# Fitting a nanobody to a helicase

A tryptophan sits on a strand of a DNA helicase from Pseudonocardiaceae, offering its broad ring to a binder. Around it lie more strands, a helix bearing leucines, and a loop with two prolines.

Target sequence: MSDVVGRLPVPLGQSALIVFQNRDLKRCTALLREANVPFLPLDKYTGELDDKLKIGTVYRAKGLDFQAVLVVRFAAADAGGEAAVQELRELRERQELVAATRARDFLWWGDVESL

Starting nanobody: QVKLQESGGGLVQPGESLTLSCAVSVRSSSFFAIGWYRQAPGKQREMVASILFIGIFAYLDSVKGRFTVSRDNTKNTVKLQMNSLKPEDTAIYYCNAALRVGSLLYNYWGQGTQVTVSS

Predicted starting complex, target first:
């Protein structure tokens, strides 16, 4: 046994998938079911320990932390430049900061280009 | 035992392209995430591009549109196509895989491959 540190597991139950909008949550939930990944929506999370990936919006994740976090963005409206409203951009930046600070050890930051 | 082995690094000039490849010694349909991280001297390691178990591609904002992560048809390698390289892309690039076994994620790292983009 030559390398133990790189093989320490991260419990799925201490991991979260975070999105920014509820319709994105529905899309990710469907994909999790298709992949047979056990999950618990954050709006049903009571703090009990389990072996399920937590999934929710950045709003629901505020004030929580997880060992591993996957942030998924479905940002077609922002990417198209149609949004002329500076306030929308500033809100997104604040939400992204909240999402990124949920992770203790691992952070993945994904943009969905096509499904 | 899982081993990740990177290849394809090297010295290039700005605007050129490189393709990194990561060979994975274990074939598994249970990958939670697989992809690439990088670390420049004096900086924290950062995710560059990953393929997530749900078919979502994750990219660092500064590489979007320039870098593409993909798996080949055998699904035992992952590649990073790096186009329009900039001096800021200079770093050691690491392959990373998170394998799901039941309720646990096992995290593995390669030894790294150097990418240098001359200024």

All structures and binding outcomes here come from computed models of the complex, with nothing measured. Numbering is sequential along each chain, without an antibody scheme. Every swap is in the binder, whose binding loops are CDR1, CDR2 and CDR3. Each variant builds on the working design, the best so far.

## Variant 1

Ile54→Asp and Ala58→Val change CDR2, where Ile54 touches target Leu31 and Ala58 grazes target Trp109 and Gly110. Arg100→Leu replaces a CDR3 residue that touches target Leu12 and hydrogen-bonds to the backbone of target Asn36.

In silico, these swaps should leave affinity about the same. Val58 meets target Gly110 and Leu100 keeps the Leu12 contact, but Asp54 finds no steady partner as the binder shifts. Gains and losses may cancel.

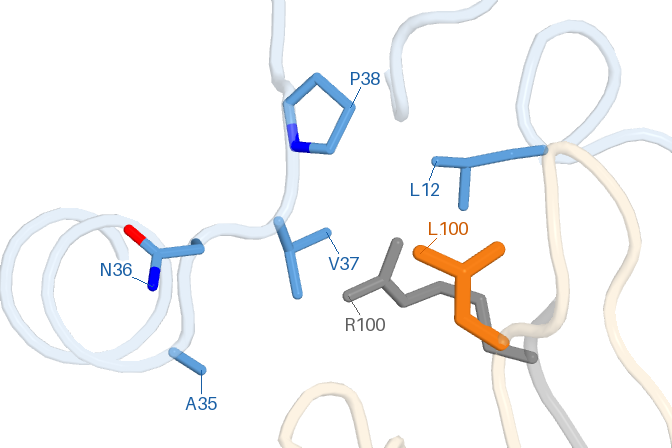
Arg100→Leu near target Leu12 and Asn36, with the old side chain gray, the new one orange and target residues blue. Dashes in these pictures mark polar contacts in a single prediction; only those that persist from model to model count as bonds in the text.

## Variant 2

Ile54→Pro comes with Ser103→Trp and Tyr106→His in CDR3. Ser103 shares a backbone hydrogen bond with target Leu12 and touches target Asp51, while Tyr106 rests on target Pro9.

Predicted binding is about as strong as in the working design. The model cannot place this variant reliably, so contacts offer no explanation.

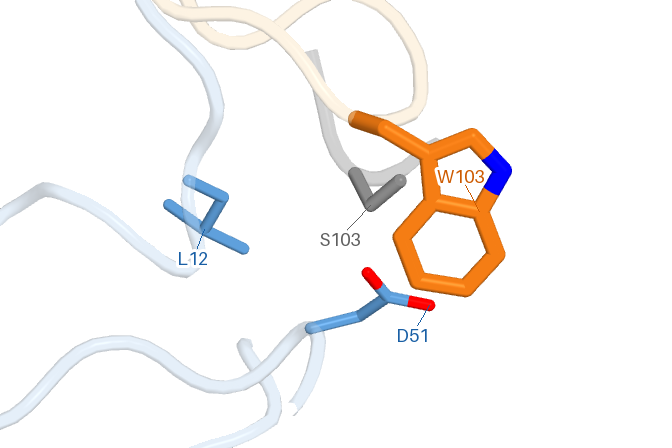
Ser103→Trp beside target Leu12 and Asp51.

## Variant 3

Phe53→His changes a CDR2 ring lying against target Leu32, Ala35 and Val37. It comes with Arg100→Gln and Leu104→Phe, whose leucine touches target Pro9 and Pro11.

What the trio does is reduce predicted binding. The pose is uncertain, but polar histidine may suit that greasy patch poorly.

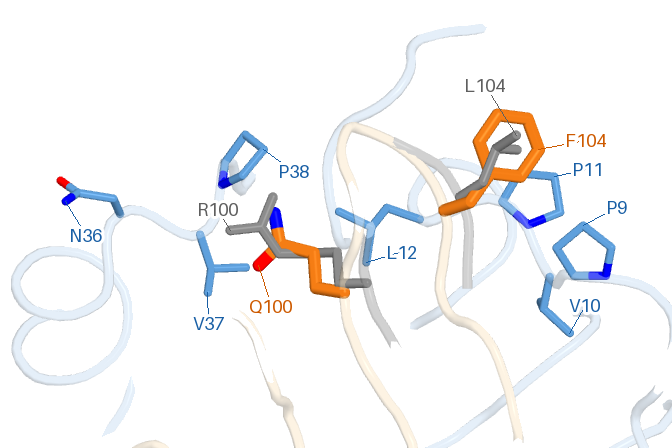
Arg100→Gln and Leu104→Phe near target Pro9, Pro11, Leu12 and Asn36.

## Variant 4

Leu105→Arg, Tyr106→Leu and Asn107→Tyr rewrite a stretch of CDR3. Leu105 touches target Val10 and Leu12, sharing a backbone hydrogen bond with the valine, and Asn107 meets target Phe106.

Evaluated computationally, the swaps hurt binding. No dependable structure emerges, though a charge among nonpolar side chains is a plausible cost.

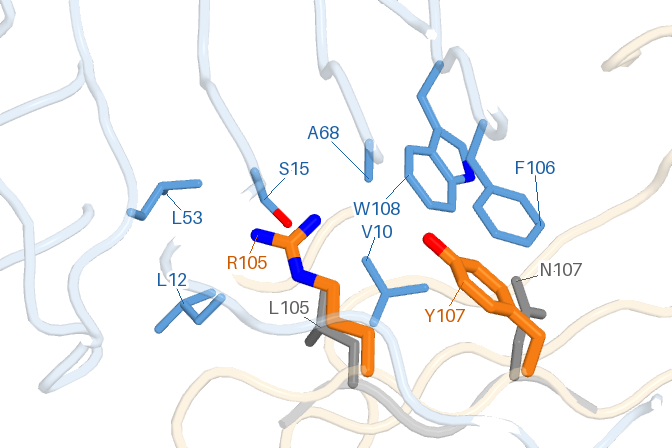
Leu105→Arg and Asn107→Tyr, laid onto the earlier design's pose, near target Val10, Leu12 and Phe106.

## Variant 5

Phe57→Tyr alters a CDR2 residue whose backbone pairs with target Asp111, and Tyr106→Glu replaces the ring on target Pro9.

The binder is expected to bind less tightly. Its placement is unclear, but glutamate may cover proline less well than a ring does.

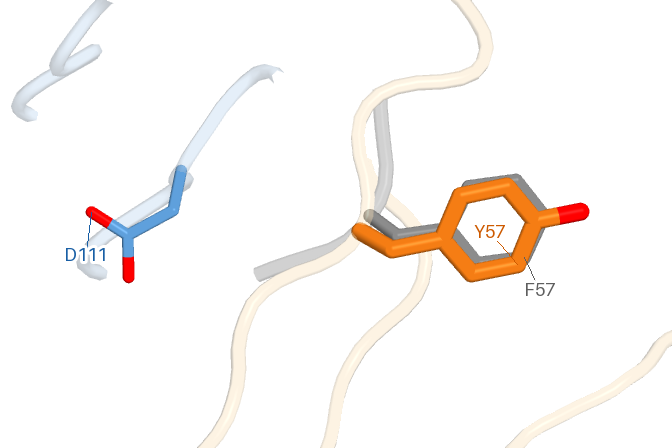
Phe57→Tyr beside target Asp111.

## Variant 6

Phe53→Leu and Leu105→Tyr change residues facing target Leu32 and Val10, respectively. Tyr108→Phe changes a CDR3 residue with no steady contact.

This one is a drop, predicted to bind worse. Without a reliable pose, the blame cannot be assigned.

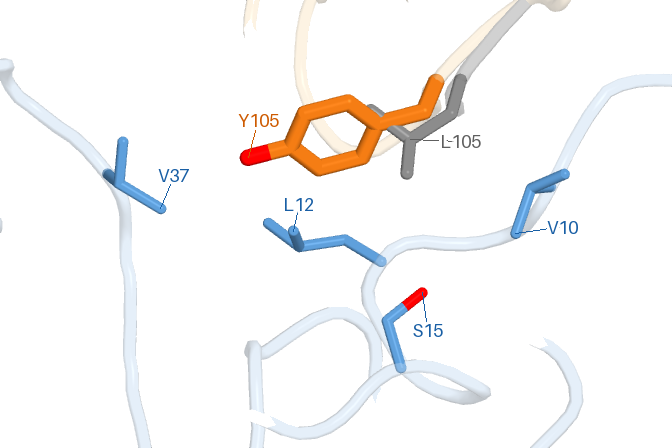
Leu105→Tyr near target Val10, Leu12 and Ser15.

## Variant 7

Ile56→Leu reshapes a CDR2 side chain touching target Val72 and Val112. Arg100→Ile removes the charge beside target Leu12.

In silico, the pair should raise affinity, and it becomes the working design. The binder shifts: Leu56 reaches target Leu31 and Phe74, Ile100 touches target Leu12 and Val37, and binder Phe32 gains target Leu53 and Leu70. Better nonpolar packing may outweigh the lost backbone bond to target Asp111.

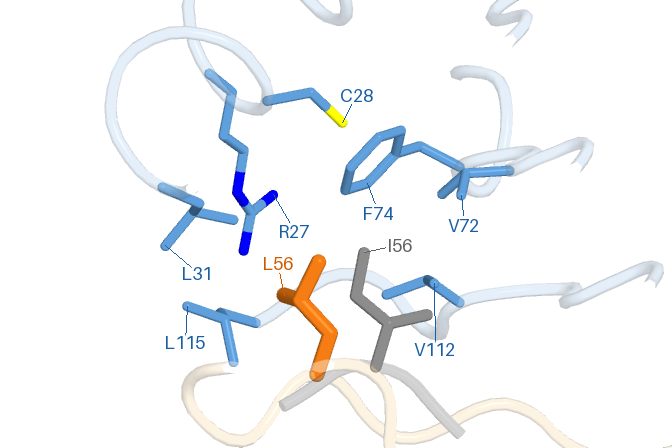
Ile56→Leu among target Leu31, Val72, Phe74 and Val112.

## Variant 8

Ser50→Arg changes a CDR2 residue with no steady contact, Leu56→Trp enlarges the one against target Leu31 and Phe74, and Leu104→Ile alters the one on target Pro9.

Modelled binding is far weaker than in the working design. The pose is unresolved, but arginine or tryptophan may be too bulky here.

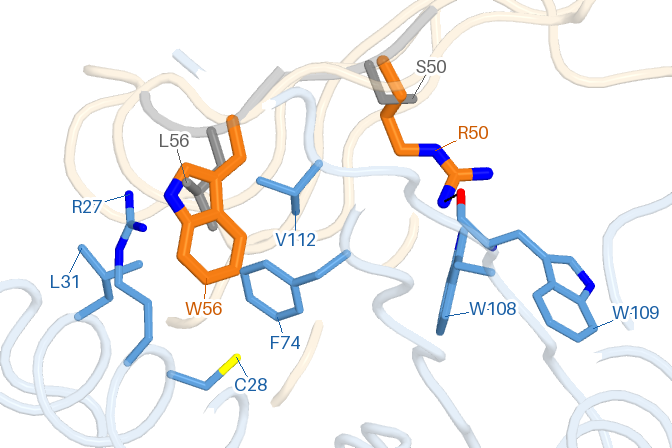
Leu56→Trp and Ser50→Arg near target Leu31, Phe74 and Trp108.

## Variant 9

Leu52→Met changes a CDR2 residue that now only brushes target Val72. Tyr106→Ala removes the ring resting on target Pro9.

The net effect is to reduce predicted binding. Uncovering the proline could be the cost, though there is no trustworthy pose to check.

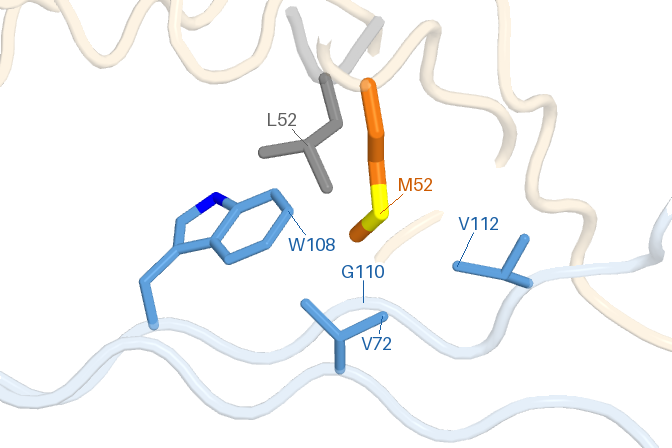
Leu52→Met near target Val72 and Trp108.

## Variant 10

Phe53→Ser, Phe57→Ser and Ile100→His all add polarity. Phe53 touches target Leu17, Leu31 and Leu32, Phe57 skims target Asp111 through Glu113, and Ile100 meets target Leu12 and Val37.

In the prediction, these swaps hurt binding badly. The new contacts are uncertain, but lost hydrophobic packing is a likely cause.

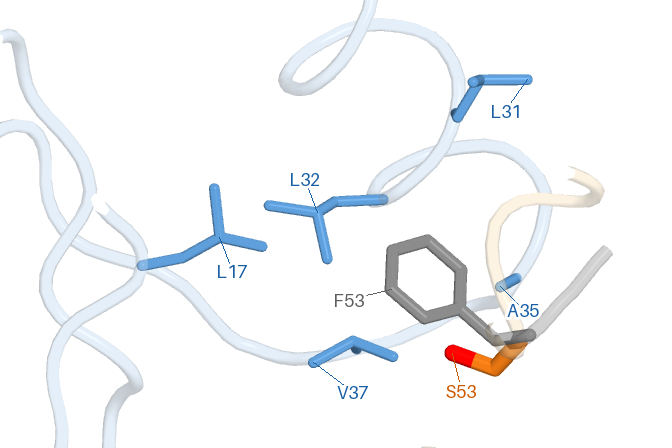
Phe53→Ser facing target Leu17, Leu31 and Leu32.

## Variant 11

Phe57→Tyr returns at that lightly touching position, now with Ala98→Leu in CDR3, where alanine has no steady partner.

The binder is expected to bind more tightly, and both swaps carry forward. Tyr57 forms a backbone hydrogen bond with target Glu113, and Leu98 reaches target Phe106 and Trp108. The longer side chain may fill space beside those rings, though neither swap is tested alone.

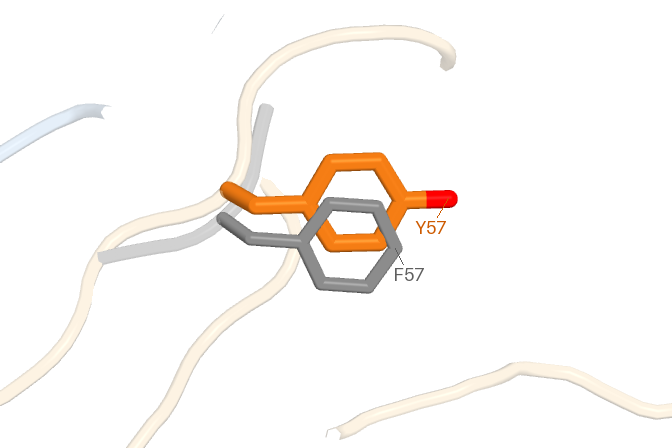
Phe57→Tyr, with no target residue close enough to draw.

## Variant 12

Gly55→Ala changes a CDR2 position without steady contact. Ala58→Val enlarges a residue lying along target Gly110, Asp111 and Val112, and Leu104→Tyr replaces one on target Pro9 and Pro11.

This is a keeper, predicted to bind better, and becomes the working design. Tyr104 adds target Val10, Val58 keeps the same neighbors, Ala55 remains unengaged, and binder framework residue Met47 meets target Trp108. A flat ring may cover the proline loop well, although phenylalanine there belonged to a losing combination in variant 3.

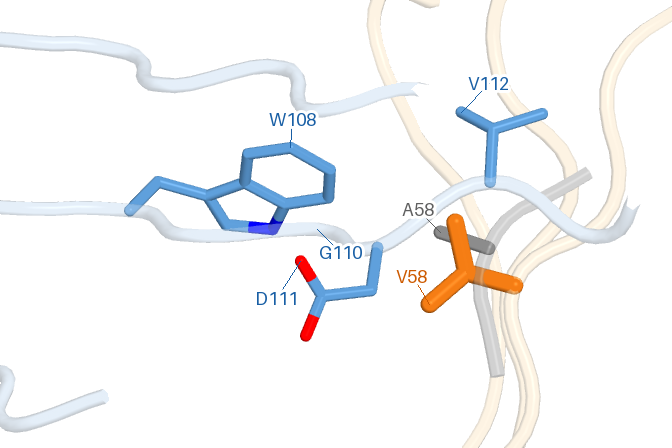
Ala58→Val against target Gly110, Asp111 and Val112.

## Variant 13

Phe53→Tyr adds a hydroxyl beside target Leu31 and Leu32. Ser103→Gln and Leu105→Asn change the residues whose backbones pair with target Leu12 and Val10.

In silico, this should lower affinity sharply. The binder shifts, all three positions lose steady contact, and binder Phe32, Ala33 and Met47 leave target Trp108. Polar groups at 53 and 105 may be costly to bury against nonpolar surfaces.

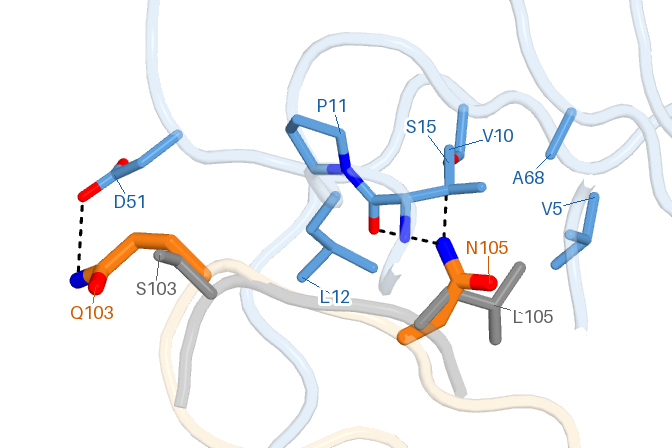
Leu105→Asn and Ser103→Gln near target Val10, Leu12 and Asp51.

## Variant 14

Val58→Ser changes the residue along target Gly110 through Val112. Ser103→Gly removes the side chain by target Asp51.

Computed binding is about as strong as in the working design, which stays. Ser58 hydrogen-bonds to the backbone of target Asp111, perhaps offsetting lost packing. Gly103 keeps the backbone bond to target Leu12, which needs no side chain.

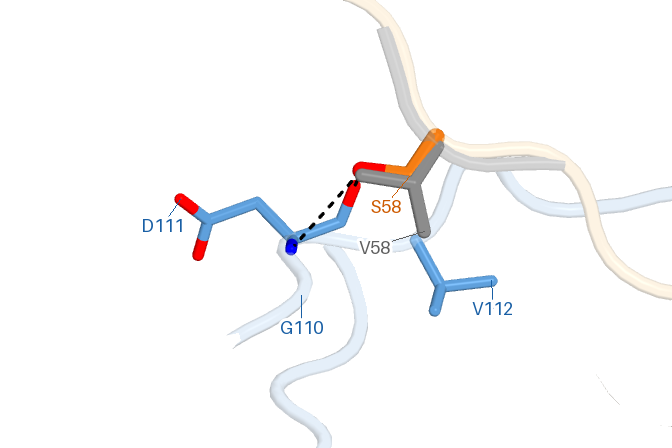
Val58→Ser beside target Gly110, Asp111 and Val112.

## Variant 15

Phe53→Leu trims the residue on target Leu31 and Leu32, again alongside Ser103→Gly.

The pair basically leaves predicted binding as it was, and is not kept. Binder Leu53 holds both helix contacts, suggesting that nonpolar character matters more here than an aromatic ring.

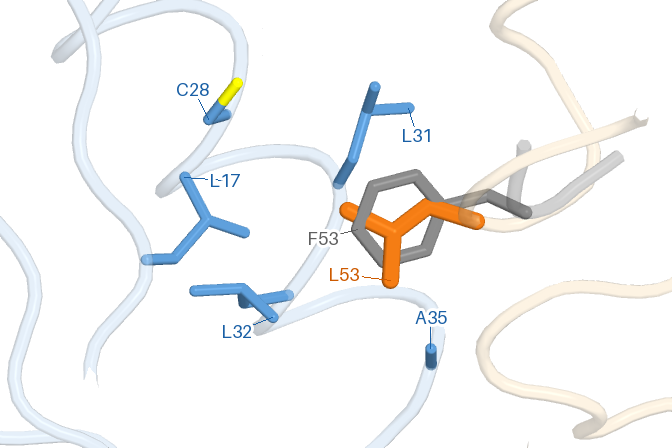
Phe53→Leu near target Leu17, Leu31 and Leu32.

## Variant 16

Ser103→Gly now joins Ala33→Asn and Asn107→Gln. Ala33, in CDR1, touches target Trp108, and Asn107 touches target Phe106.

As modelled, the set neither helps nor hurts binding appreciably, so the working design stands. Asn33 stays on the tryptophan while Gln107 moves to target Val4 and Leu8, possibly an even trade.

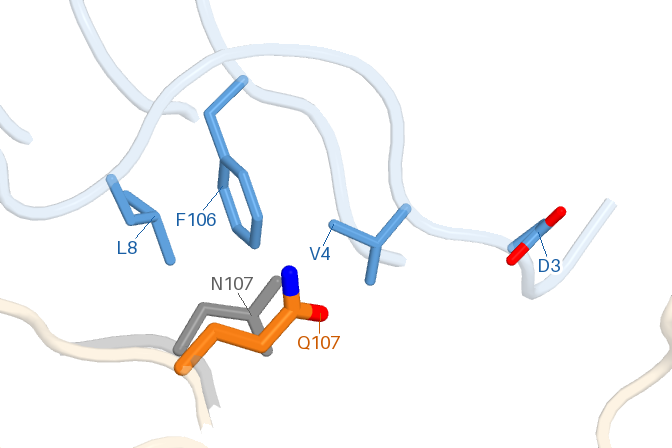
Asn107→Gln near target Val4, Leu8 and Phe106.

## Variant 17

Ala33→Asn, Phe53→Leu and Asn107→Gln come together, changing the residues on target Trp108, the helix leucines and Phe106, respectively.

With these swaps, the binder is expected to bind more tightly, and all are kept. Asn33 and binder Leu53 retain their partners, Gln107 touches target Leu8, and binder Ala55 gains target Leu31. Each swap appeared earlier in a neutral variant carrying Gly103, so the gain may reflect their combination or the retained Ser103. The contacts do not settle it.

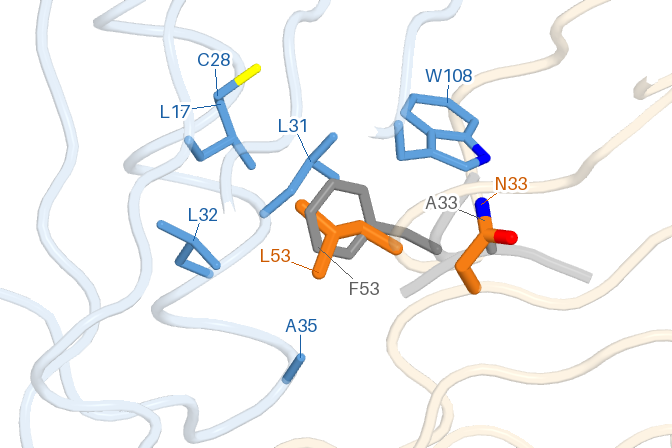
Phe53→Leu and Ala33→Asn near target Leu31, Leu32 and Trp108.

## What this target wants

Variant 17 is the best overall, with a confidently modelled interface and far better predicted binding than the start. It accumulates the swaps from variants 7, 11, 12 and 17.

Final nanobody: QVKLQESGGGLVQPGESLTLSCAVSVRSSSFFNIGWYRQAPGKQREMVASILLIALYVYLDSVKGRFTVSRDNTKNTVKLQMNSLKPEDTAIYYCNALLIVGSYLYQYWGQGTQVTVSS

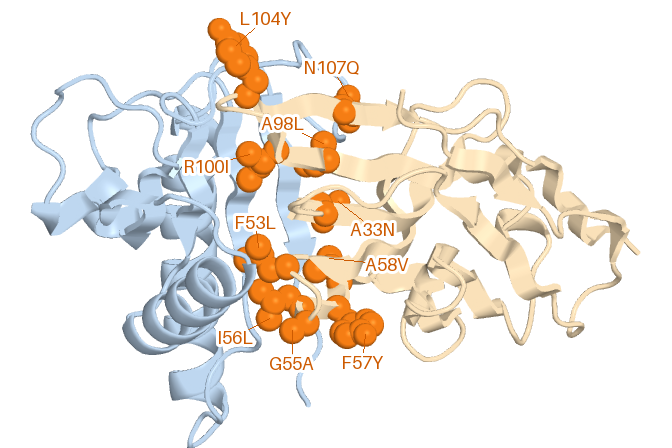
The final complex, with the target pale blue, the binder pale orange and side chains that differ from the start as orange spheres.

The predictions favor nonpolar packing edged by backbone hydrogen bonds, though swaps always came in groups, so individual preferences are inferences. Binder leucines at 53 and 56 suit the helix around target Leu31. On the strands, binder Asn33 and Leu52 cover target Trp108, Leu98 meets target Phe106, Val58 lies along target Gly110 through Val112, and Tyr57 pairs its backbone with target Glu113.

At the target's proline loop, the models favor a branched nonpolar residue at binder position 100, rings at 104 and 106, and backbone bonds from Ser103 and Leu105.

They disfavor combinations that put polar groups at binder position 53, add bulk at 50 and 56, or remove the ring at 106. Leu105 is best left alone, since every variant replacing it is predicted to bind worse.